# A nanobody against ThiS: substitutions at the interface

The surface this nanobody covers on ThiS, a sulfur carrier protein from Nocardioides, centres on a short strand and the loop leading into it. Beside them lie a largely hydrophobic helical patch and an arginine. All structures and effects on binding described here come from computation, and none has been measured.

Target sequence: MQVTLNGTTVPTAATTVAALLVEQYEELAPGCVPTGCAVALNGEVVPRSALAHARLRPSDRVEVVGAVAGG

Starting nanobody, numbered sequentially along the chain: EVQLVESGGGVVQPGRSLRLSCAASGFSISGAEMHWVRQAPGKGLEWIGNIDIDEEPNYNPSLKSLVTISRDDSTNTLYLQMNSLRAEDTAIYYCARIDPEELGGRFKIFDSWGKGTLVTVSS

This is the structural model for those sequences.
Amino acid sequence: MQVTLNGTTVPTAATTVAALLVEQYEELAPGCVPTGCAVALNGEVVPRSALAHARLRPSDRVEVVGAVAGG
Amino acid sequence: EVQLVESGGGVVQPGRSLRLSCAASGFSISGAEMHWVRQAPGKGLEWIGNIDIDEEPNYNPSLKSLVTISRDDSTNTLYLQMNSLRAEDTAIYYCARIDPEELGGRFKIFDSWGKGTLVTVSS
Repeated sequence: MQVTLNGTTVPTAATTVAALLVEQYEELAPGCVPTGCAVALNGEVVPRSALAHARLRPSDRVEVVGAVAGG
Repeated sequence: EVQLVESGGGVVQPGRSLRLSCAASGFSISGAEMHWVRQAPGKGLEWIGNIDIDEEPNYNPSLKSLVTISRDDSTNTLYLQMNSLRAEDTAIYYCARIDPEELGGRFKIFDSWGKGTLVTVSS
């Protein structure tokens, strides 16, 4: 399926937001620092504990924002 | 259970100041790294800054002249002071706690969020 990650459409086999983030690490690492990331699904924030249960659907929009240097 | 409740939002005039509060329960704020994040209408999330366990604040460079983050350990409350507010500062403001347990051994992701408080800067 295809989803939008930080404004870019990507094909993915992931069915949860947690799986998508792990799959897309190389794309996210330059903009996401290890001190903290905010994650949103379709404009709704998703806490760390909910990521494994946050199901992805075609055309979902995922945003990941790093906690240091504004991204 | 962990809860974060933001308050202090509302309508303010450009150029004014506003202080937001984040009341924490279920954990001690002095033992956590706390962050402020905002989301303007129709836009993505924007990181404002944090305050770590040692009370050392870090700020988004584009905002650091306008904001101050502090906390009061006796009331278990996190604060965001905003000065010289502009229309572009209109957003829902969230406080969040970092989860030190990394996703996939790589990502630290916020584990608790408040419901947000709306700040509207309008004349």

At the start, the binder's CDR3 makes backbone hydrogen bonds with target Cys37 and Arg48 and rests hydrophobic side chains against the helices. Framework residues Leu45, Trp47 and Trp113 cover an adjoining area that includes target Ala38, Val45 and Ala67. Each mutant is built from and compared with the template, the best design so far, and every substitution is in the binder.

## p.Lys108Phe + p.Asp111Tyr

With p.Lys108Phe + p.Asp111Tyr, the modelled interaction gets weaker. In the template, Lys108 pairs its backbone with target Cys37, and Asp111 lies against target Arg48. The mutant cannot be placed reliably. Removing an acid beside the arginine may hurt, but the two substitutions cannot be separated.

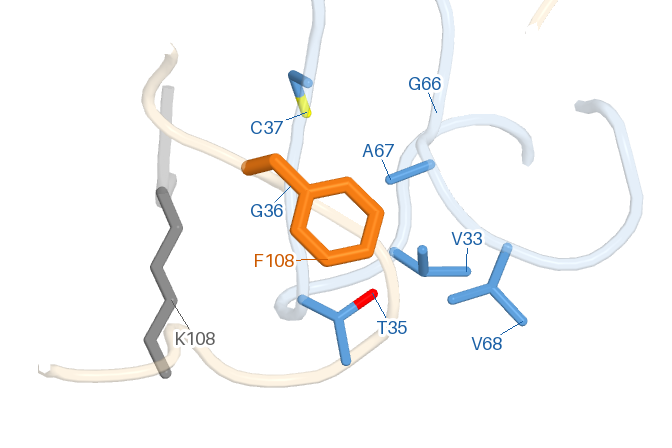
The p.Lys108Phe site, overlaid on the template's pose, with the old side chain gray, the new one orange and target residues, including Val33, Gly36 and Cys37, blue. In every panel, a dashed line is a polar contact in that particular model; only those that persist from model to model count as bonds in the text.

## p.Glu33Tyr

The modelled interaction is essentially unchanged by p.Glu33Tyr. This CDR1 glutamate only grazes target Thr35, so there may be little to lose. The tyrosine's contacts are uncertain, and the starting design remains the template.

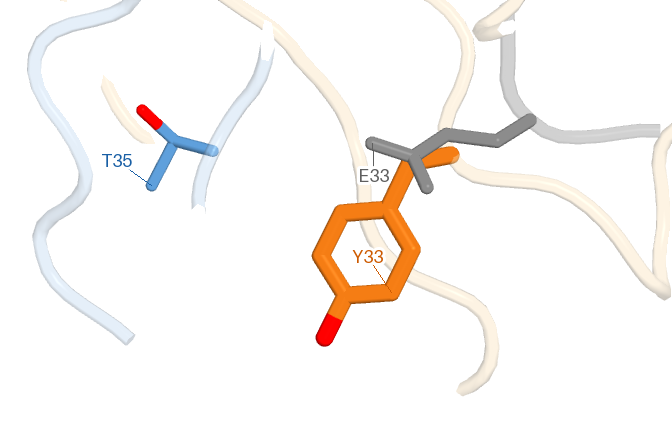
The p.Glu33Tyr site with target Thr35.

## p.Glu33Tyr + p.Ile98Leu

Together, p.Glu33Tyr + p.Ile98Leu make the modelled interaction stronger. In CDR3, Ile98 rests on target Gly36, whereas Leu98 only brushes Thr35 and Gly36. Binder Tyr33 has no consistent partner, so local contacts do not explain the gain. Further along the loop, Glu102 gains a salt bridge to target Arg48, while Asp99 and Glu101 let go of that residue.

Since the tyrosine alone is neutral, the leucine or the pairing probably matters, perhaps by resettling CDR3. Both substitutions enter the template.

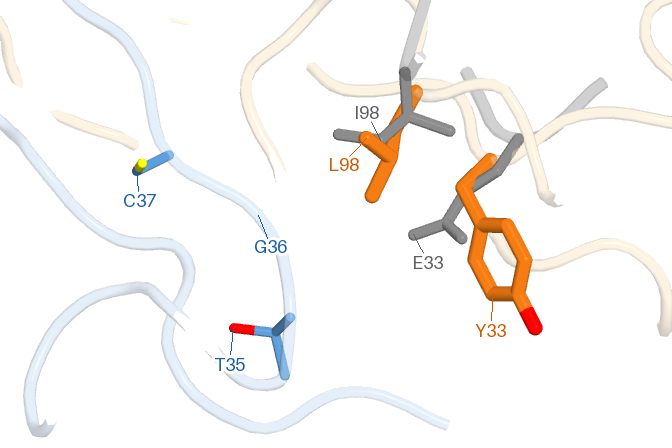
The p.Glu33Tyr + p.Ile98Leu sites with target Thr35, Gly36 and Cys37.

## p.Asp111Arg

The modelled interaction becomes much weaker with p.Asp111Arg. Asp111 lightly touches target Pro47 and Arg48, and the mutant has no dependable placement. Repulsion between the new positive charge and the target's arginine is a plausible cause.

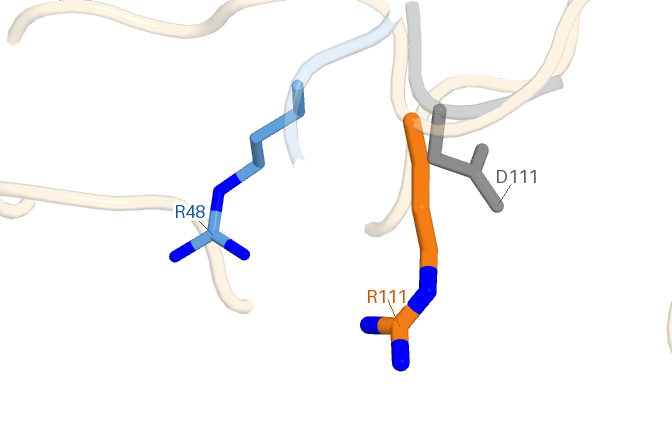
The p.Asp111Arg site with target Arg48.

## p.Leu98Met + p.Phe110Val

Introducing p.Leu98Met + p.Phe110Val greatly weakens the modelled interaction. Leu98 makes only light contact, but Phe110 covers target Gly36, Cys37 and Ala38 and forms backbone hydrogen bonds with Cys37 and Arg48. Valine may be too small to cover this stretch, although the mutant's position is unresolved and methionine could share the blame.

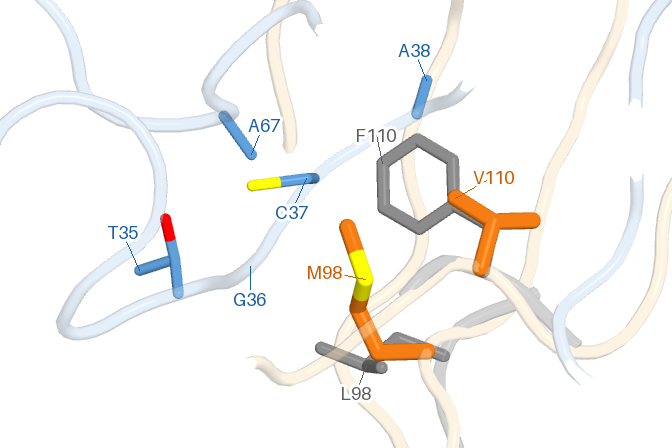
The p.Leu98Met + p.Phe110Val sites with target Thr35 through Ala38 and Ala67.

## p.Asn50Asp + p.Leu98Ala + p.Phe107Glu + p.Phe110Ile

The mutant carrying p.Asn50Asp + p.Leu98Ala + p.Phe107Glu + p.Phe110Ile has a far weaker modelled interaction. In the template, CDR2's Asn50 has no stable contact, while Phe107 sits among target Leu21, Tyr25, Leu28 and Cys32. A carboxylate would be costly to bury there, and the smaller residues at 98 and 110 may loosen packing. Without a trustworthy structure, no single cause can be assigned.

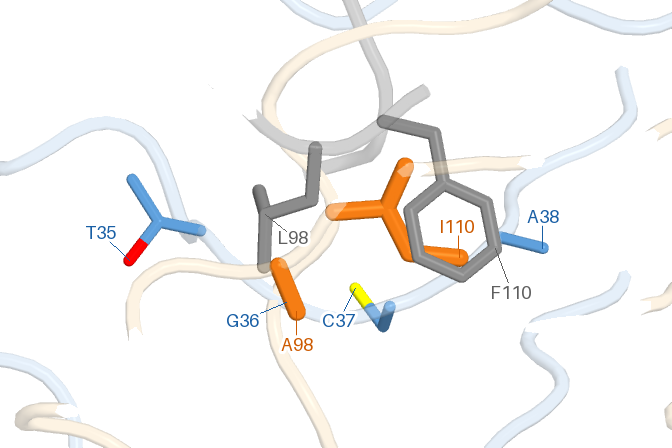
The p.Leu98Ala + p.Phe110Ile sites with target Thr35 through Ala38.

## p.Leu98Thr + p.Phe107Tyr

After p.Leu98Thr + p.Phe107Tyr, the modelled interaction is much weaker. Each introduces a hydroxyl, one near target Thr35 and Gly36, the other at the hydrophobic patch around target Leu21. Unsatisfied polar groups could explain the loss, but the new contacts cannot be established.

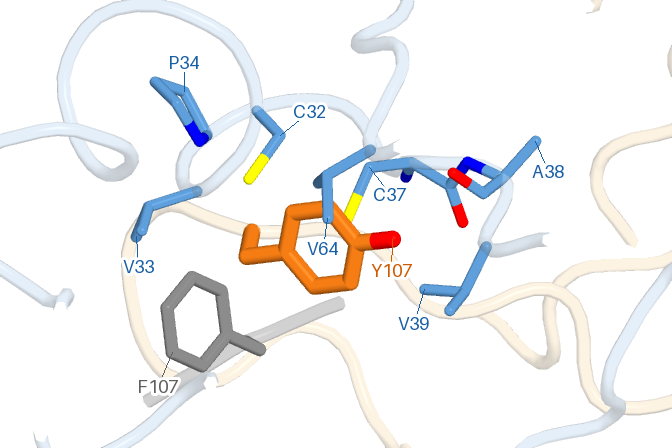
The p.Phe107Tyr site, overlaid on the template's pose, with target residues including Cys32, Cys37 and Val39.

## p.Phe107Ile

On its own, p.Phe107Ile leaves the modelled interaction about level. Isoleucine keeps target Leu21, Tyr25 and Cys32 but loses Leu28. At target Arg48, the salt bridge from binder Glu102 gives way to backbone hydrogen bonds from Glu101 and Glu102. A bulky aliphatic group apparently can stand in for the ring, though the template keeps Phe107.

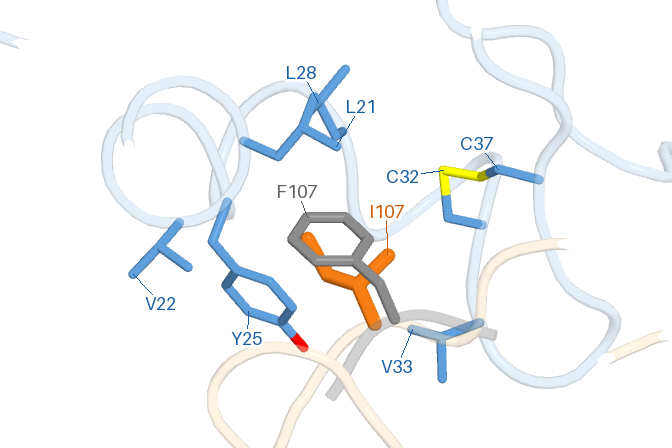
The p.Phe107Ile site with target residues including Leu21, Tyr25, Leu28 and Cys32.

## p.Glu102Asp

Shortening an acid through p.Glu102Asp makes no appreciable difference to the modelled interaction. Aspartate retains the salt bridge with target Arg48 and also lies against it, suggesting that either length serves. The substitution is not kept.

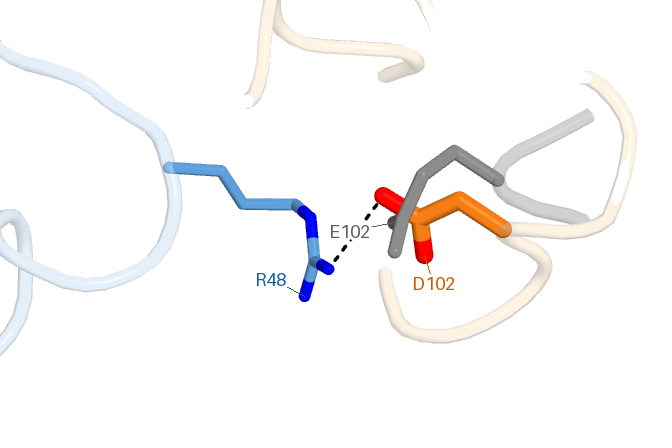
The p.Glu102Asp site with target Arg48.

## p.Asp111Val

With p.Asp111Val, the modelled interaction weakens. Valine presses against target Arg48, which the template's aspartate only skims, so closer contact is not enough. All the replacements tried here fit a preference for negative charge near that arginine.

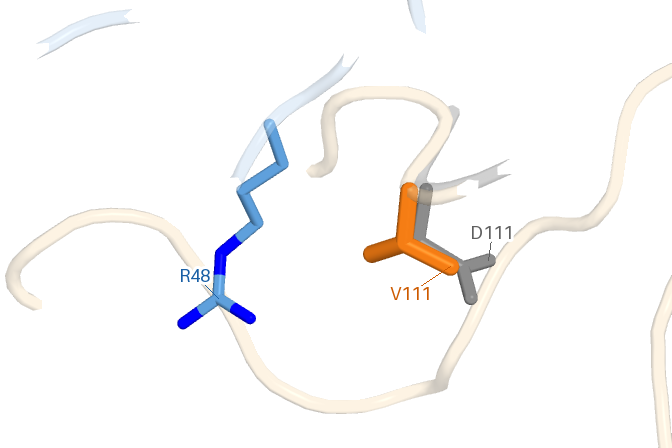
The p.Asp111Val site with target Arg48.

## p.Leu98Ile + p.Phe107Ser + p.Lys108Leu + p.Ile109Val

Combining p.Leu98Ile + p.Phe107Ser + p.Lys108Leu + p.Ile109Val gives a weaker modelled interaction. In the template, Phe107 covers the helical patch, Lys108 touches target Val33, and Ile109 meets target Val39, Arg48 and Leu51. Serine and valine offer less hydrophobic surface, which may account for the decline, but the mutant's arrangement is uncertain and no substitution is isolated.

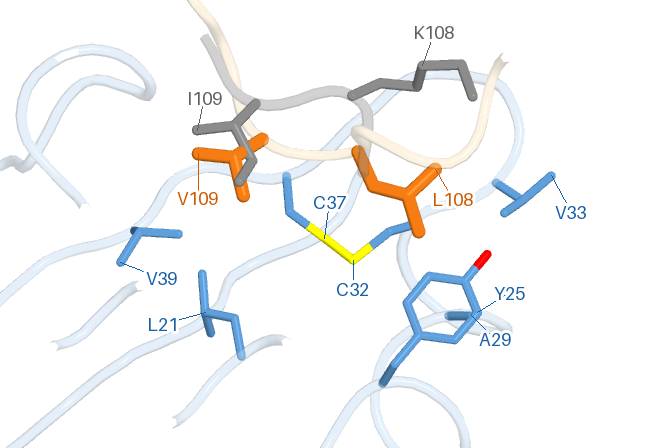
The p.Lys108Leu + p.Ile109Val sites with target residues including Val33, Cys37 and Val39.

## p.Lys108Pro

The modelled interaction gets stronger with p.Lys108Pro. Proline preserves the backbone hydrogen bond with target Cys37, which its carbonyl can still accept, and extends packing from target Val33 to Cys32, Pro34 and Gly36. Binder Arg106 and Phe107 gain backbone hydrogen bonds to target Tyr25 and Arg48, respectively. The ring probably both fits the target's loop and steadies CDR3. Pro108 joins the template.

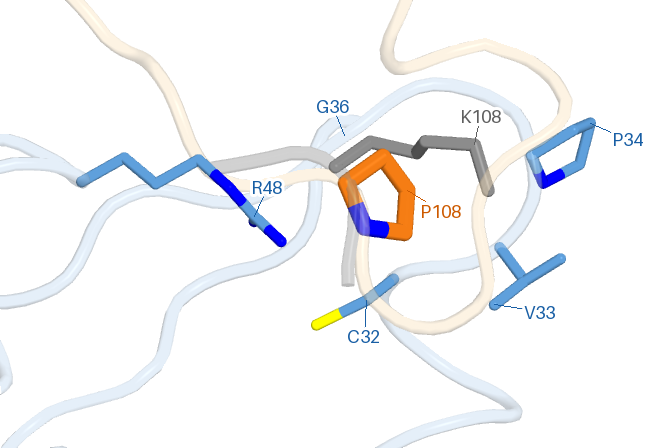
The p.Lys108Pro site with target Cys32, Val33, Pro34, Gly36 and Arg48.

## p.Glu102Tyr + p.Arg106Leu + p.Phe107Asp + p.Phe110Leu

The set p.Glu102Tyr + p.Arg106Leu + p.Phe107Asp + p.Phe110Leu sharply weakens the modelled interaction. Tyr102 loses the salt bridge to target Arg48, and Leu106 loses the backbone hydrogen bond to target Tyr25. Asp107 forms its own salt bridge with that arginine but abandons the hydrophobic patch, probably a poor exchange. Leu110 keeps the phenylalanine's contacts and is the least likely culprit.

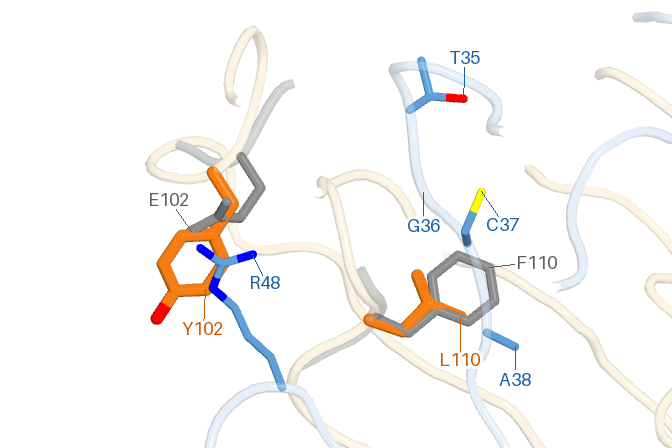
The p.Glu102Tyr + p.Phe110Leu sites with target Thr35 through Ala38 and Arg48.

## p.Phe107Val

A weaker modelled interaction follows p.Phe107Val. Valine still touches target Tyr25 and Cys32, but loses Leu21, Leu28, Cys37 and the backbone hydrogen bond to Arg48. It seems to fill the patch less well in this template than the larger isoleucine does in the previous one.

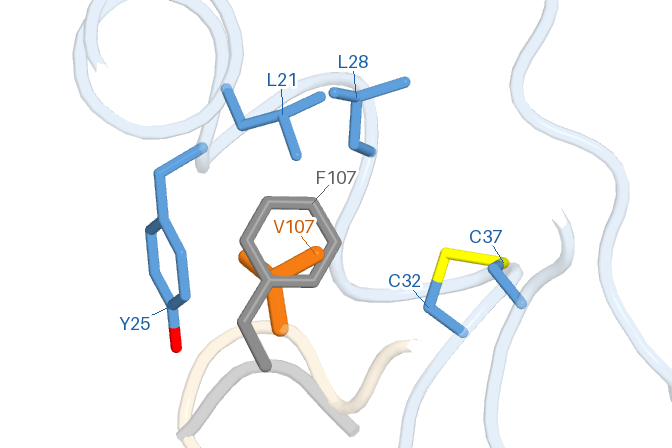
The p.Phe107Val site with target Leu21, Tyr25, Leu28, Cys32 and Cys37.

## p.Gly105Ala + p.Pro108Arg

With p.Gly105Ala + p.Pro108Arg, the modelled interaction loses strength. Arg108 keeps the backbone bond with target Cys37 and adds a hydrogen bond to the backbone of target Pro34, but gives up packing against Cys32, Val33 and Gly36. Losing proline's fit is a likely cause. Binder position 105 has no lasting contact either way, though replacing glycine could strain the loop.

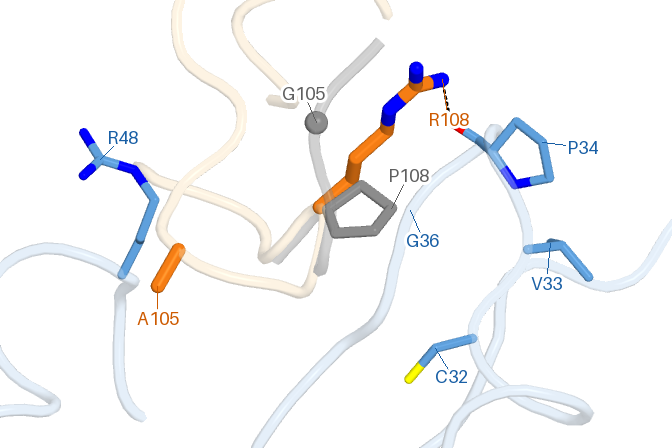
The p.Gly105Ala + p.Pro108Arg sites with target Cys32, Val33, Pro34, Gly36 and Arg48.

## p.Ile109Glu

The substitution p.Ile109Glu makes the modelled interaction far weaker. Glutamate stays against target Arg48 and Leu51, but loses Val39 and forms no salt bridge. Despite the nearby arginine, this position appears to need a nonpolar side chain.

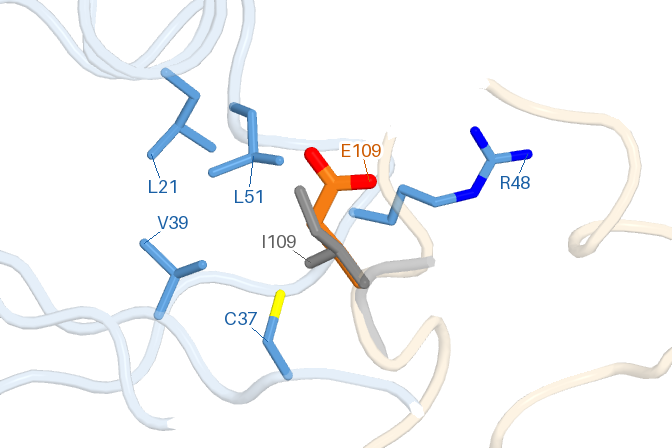
The p.Ile109Glu site with target Leu21, Cys37, Val39, Arg48 and Leu51.

## p.Phe110Ile

The modelled interaction holds roughly steady with p.Phe110Ile. Isoleucine loses target Gly36 but retains packing against Cys37 and Ala38 and the backbone bonds with Cys37 and Arg48. Binder Tyr33 and His35 now reach target Thr35, while framework contacts with target Val45 and Val68 lapse. These shifts may cancel out, and the template is unchanged.

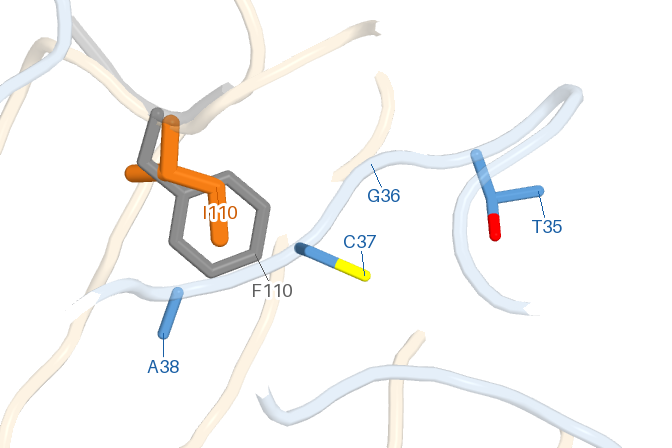
The p.Phe110Ile site with target Thr35 through Ala38.

## p.Asn58Asp + p.Glu102Asp + p.Phe107Val + p.Phe110Leu

Combining p.Asn58Asp + p.Glu102Asp + p.Phe107Val + p.Phe110Leu strengthens the modelled interaction. In CDR2, Asp58 gains a faint contact with target Ala67. Asp102 disengages from target Arg48, and Val107 covers less than phenylalanine, touching target Tyr25, Leu28 and Cys32. Leu110 preserves its predecessor's contacts, while binder Tyr33 and His35 engage target Thr35.

Those Thr35 contacts also appear in the other well-placed mutants with leucine or isoleucine at 110, so a smaller residue there may let the target's loop approach. They do not by themselves explain the gain, and Val107 alone is unfavorable. Credit belongs to the whole set, which is carried forward.

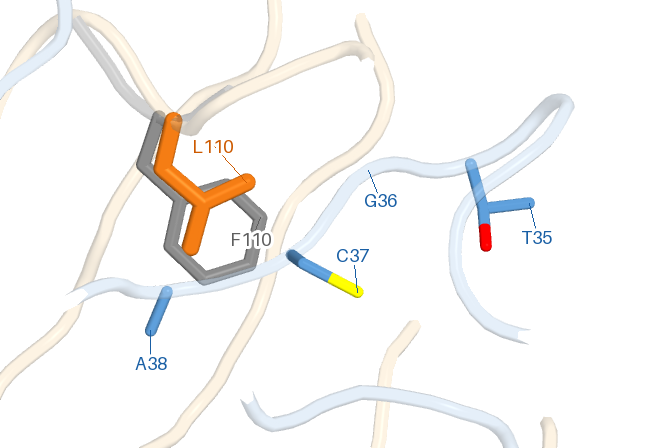
The p.Phe110Leu site with target Thr35 through Ala38.

## p.Leu98Glu + p.Glu101Asp

The modelled interaction is much weaker after p.Leu98Glu + p.Glu101Asp. In this template, Leu98 rests on target Thr35 and Glu101 forms a salt bridge with target Arg48. Burying a charge at 98 or shortening the acid at 101 could each do harm, but the mutant yields no reliable structure to distinguish them.

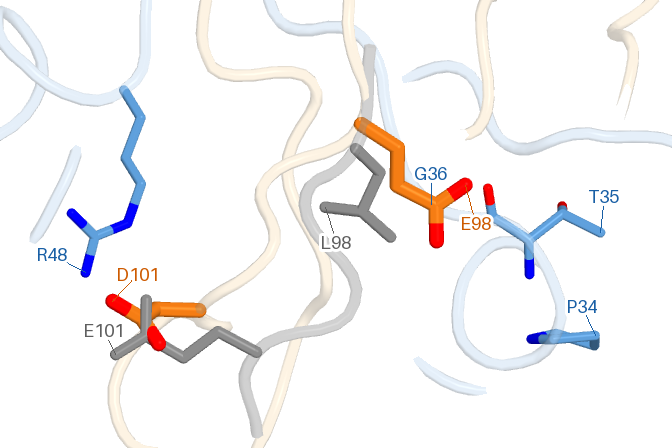
The p.Leu98Glu + p.Glu101Asp sites with target Pro34, Thr35, Gly36 and Arg48.

## The resulting design and what the predictions favor

The best design carries p.Glu33Tyr + p.Asn58Asp + p.Ile98Leu + p.Glu102Asp + p.Phe107Val + p.Lys108Pro + p.Phe110Leu. Its modelled interaction is far stronger than the starting design's, and its interface is predicted with moderate confidence.

Final sequence: EVQLVESGGGVVQPGRSLRLSCAASGFSISGAYMHWVRQAPGKGLEWIGNIDIDEEPDYNPSLKSLVTISRDDSTNTLYLQMNSLRAEDTAIYYCARLDPEDLGGRVPILDSWGKGTLVTVSS

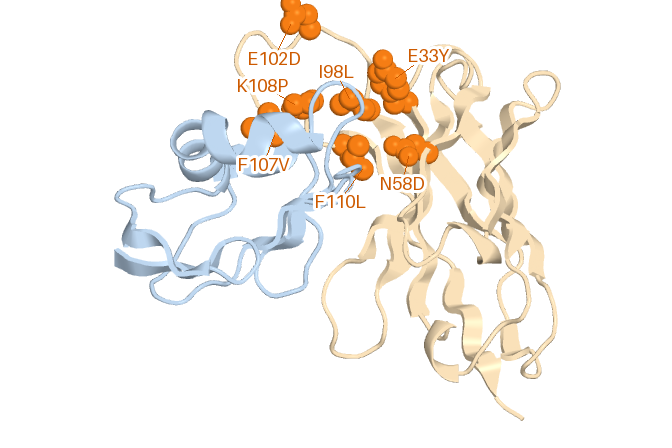
The final complex, with the target pale blue, the binder pale orange and side chains that differ from the start as orange spheres.

The predictions favor an interface carried by binder positions 107 to 110, with backbone hydrogen bonds to target Cys37 and Arg48. Position 107 suits a hydrophobic residue: phenylalanine and isoleucine are comparable, while valine succeeds only alongside other substitutions. Proline is preferred at 108 and isoleucine at 109, and 110 accommodates phenylalanine, isoleucine or leucine.

Around this core, the favored design sets Tyr33, His35, Asn50 and Leu98 against target Thr35, and the acids Glu101 and Asp111 against target Arg48. Framework Leu45, Trp47 and Trp113 supply further hydrophobic packing, though no mutant tests them. The predictions argue most directly against an acid at 109 and against losing the acid at 111. Polar residues at 98 and 107 also look unfavorable, although that evidence comes only from combined substitutions.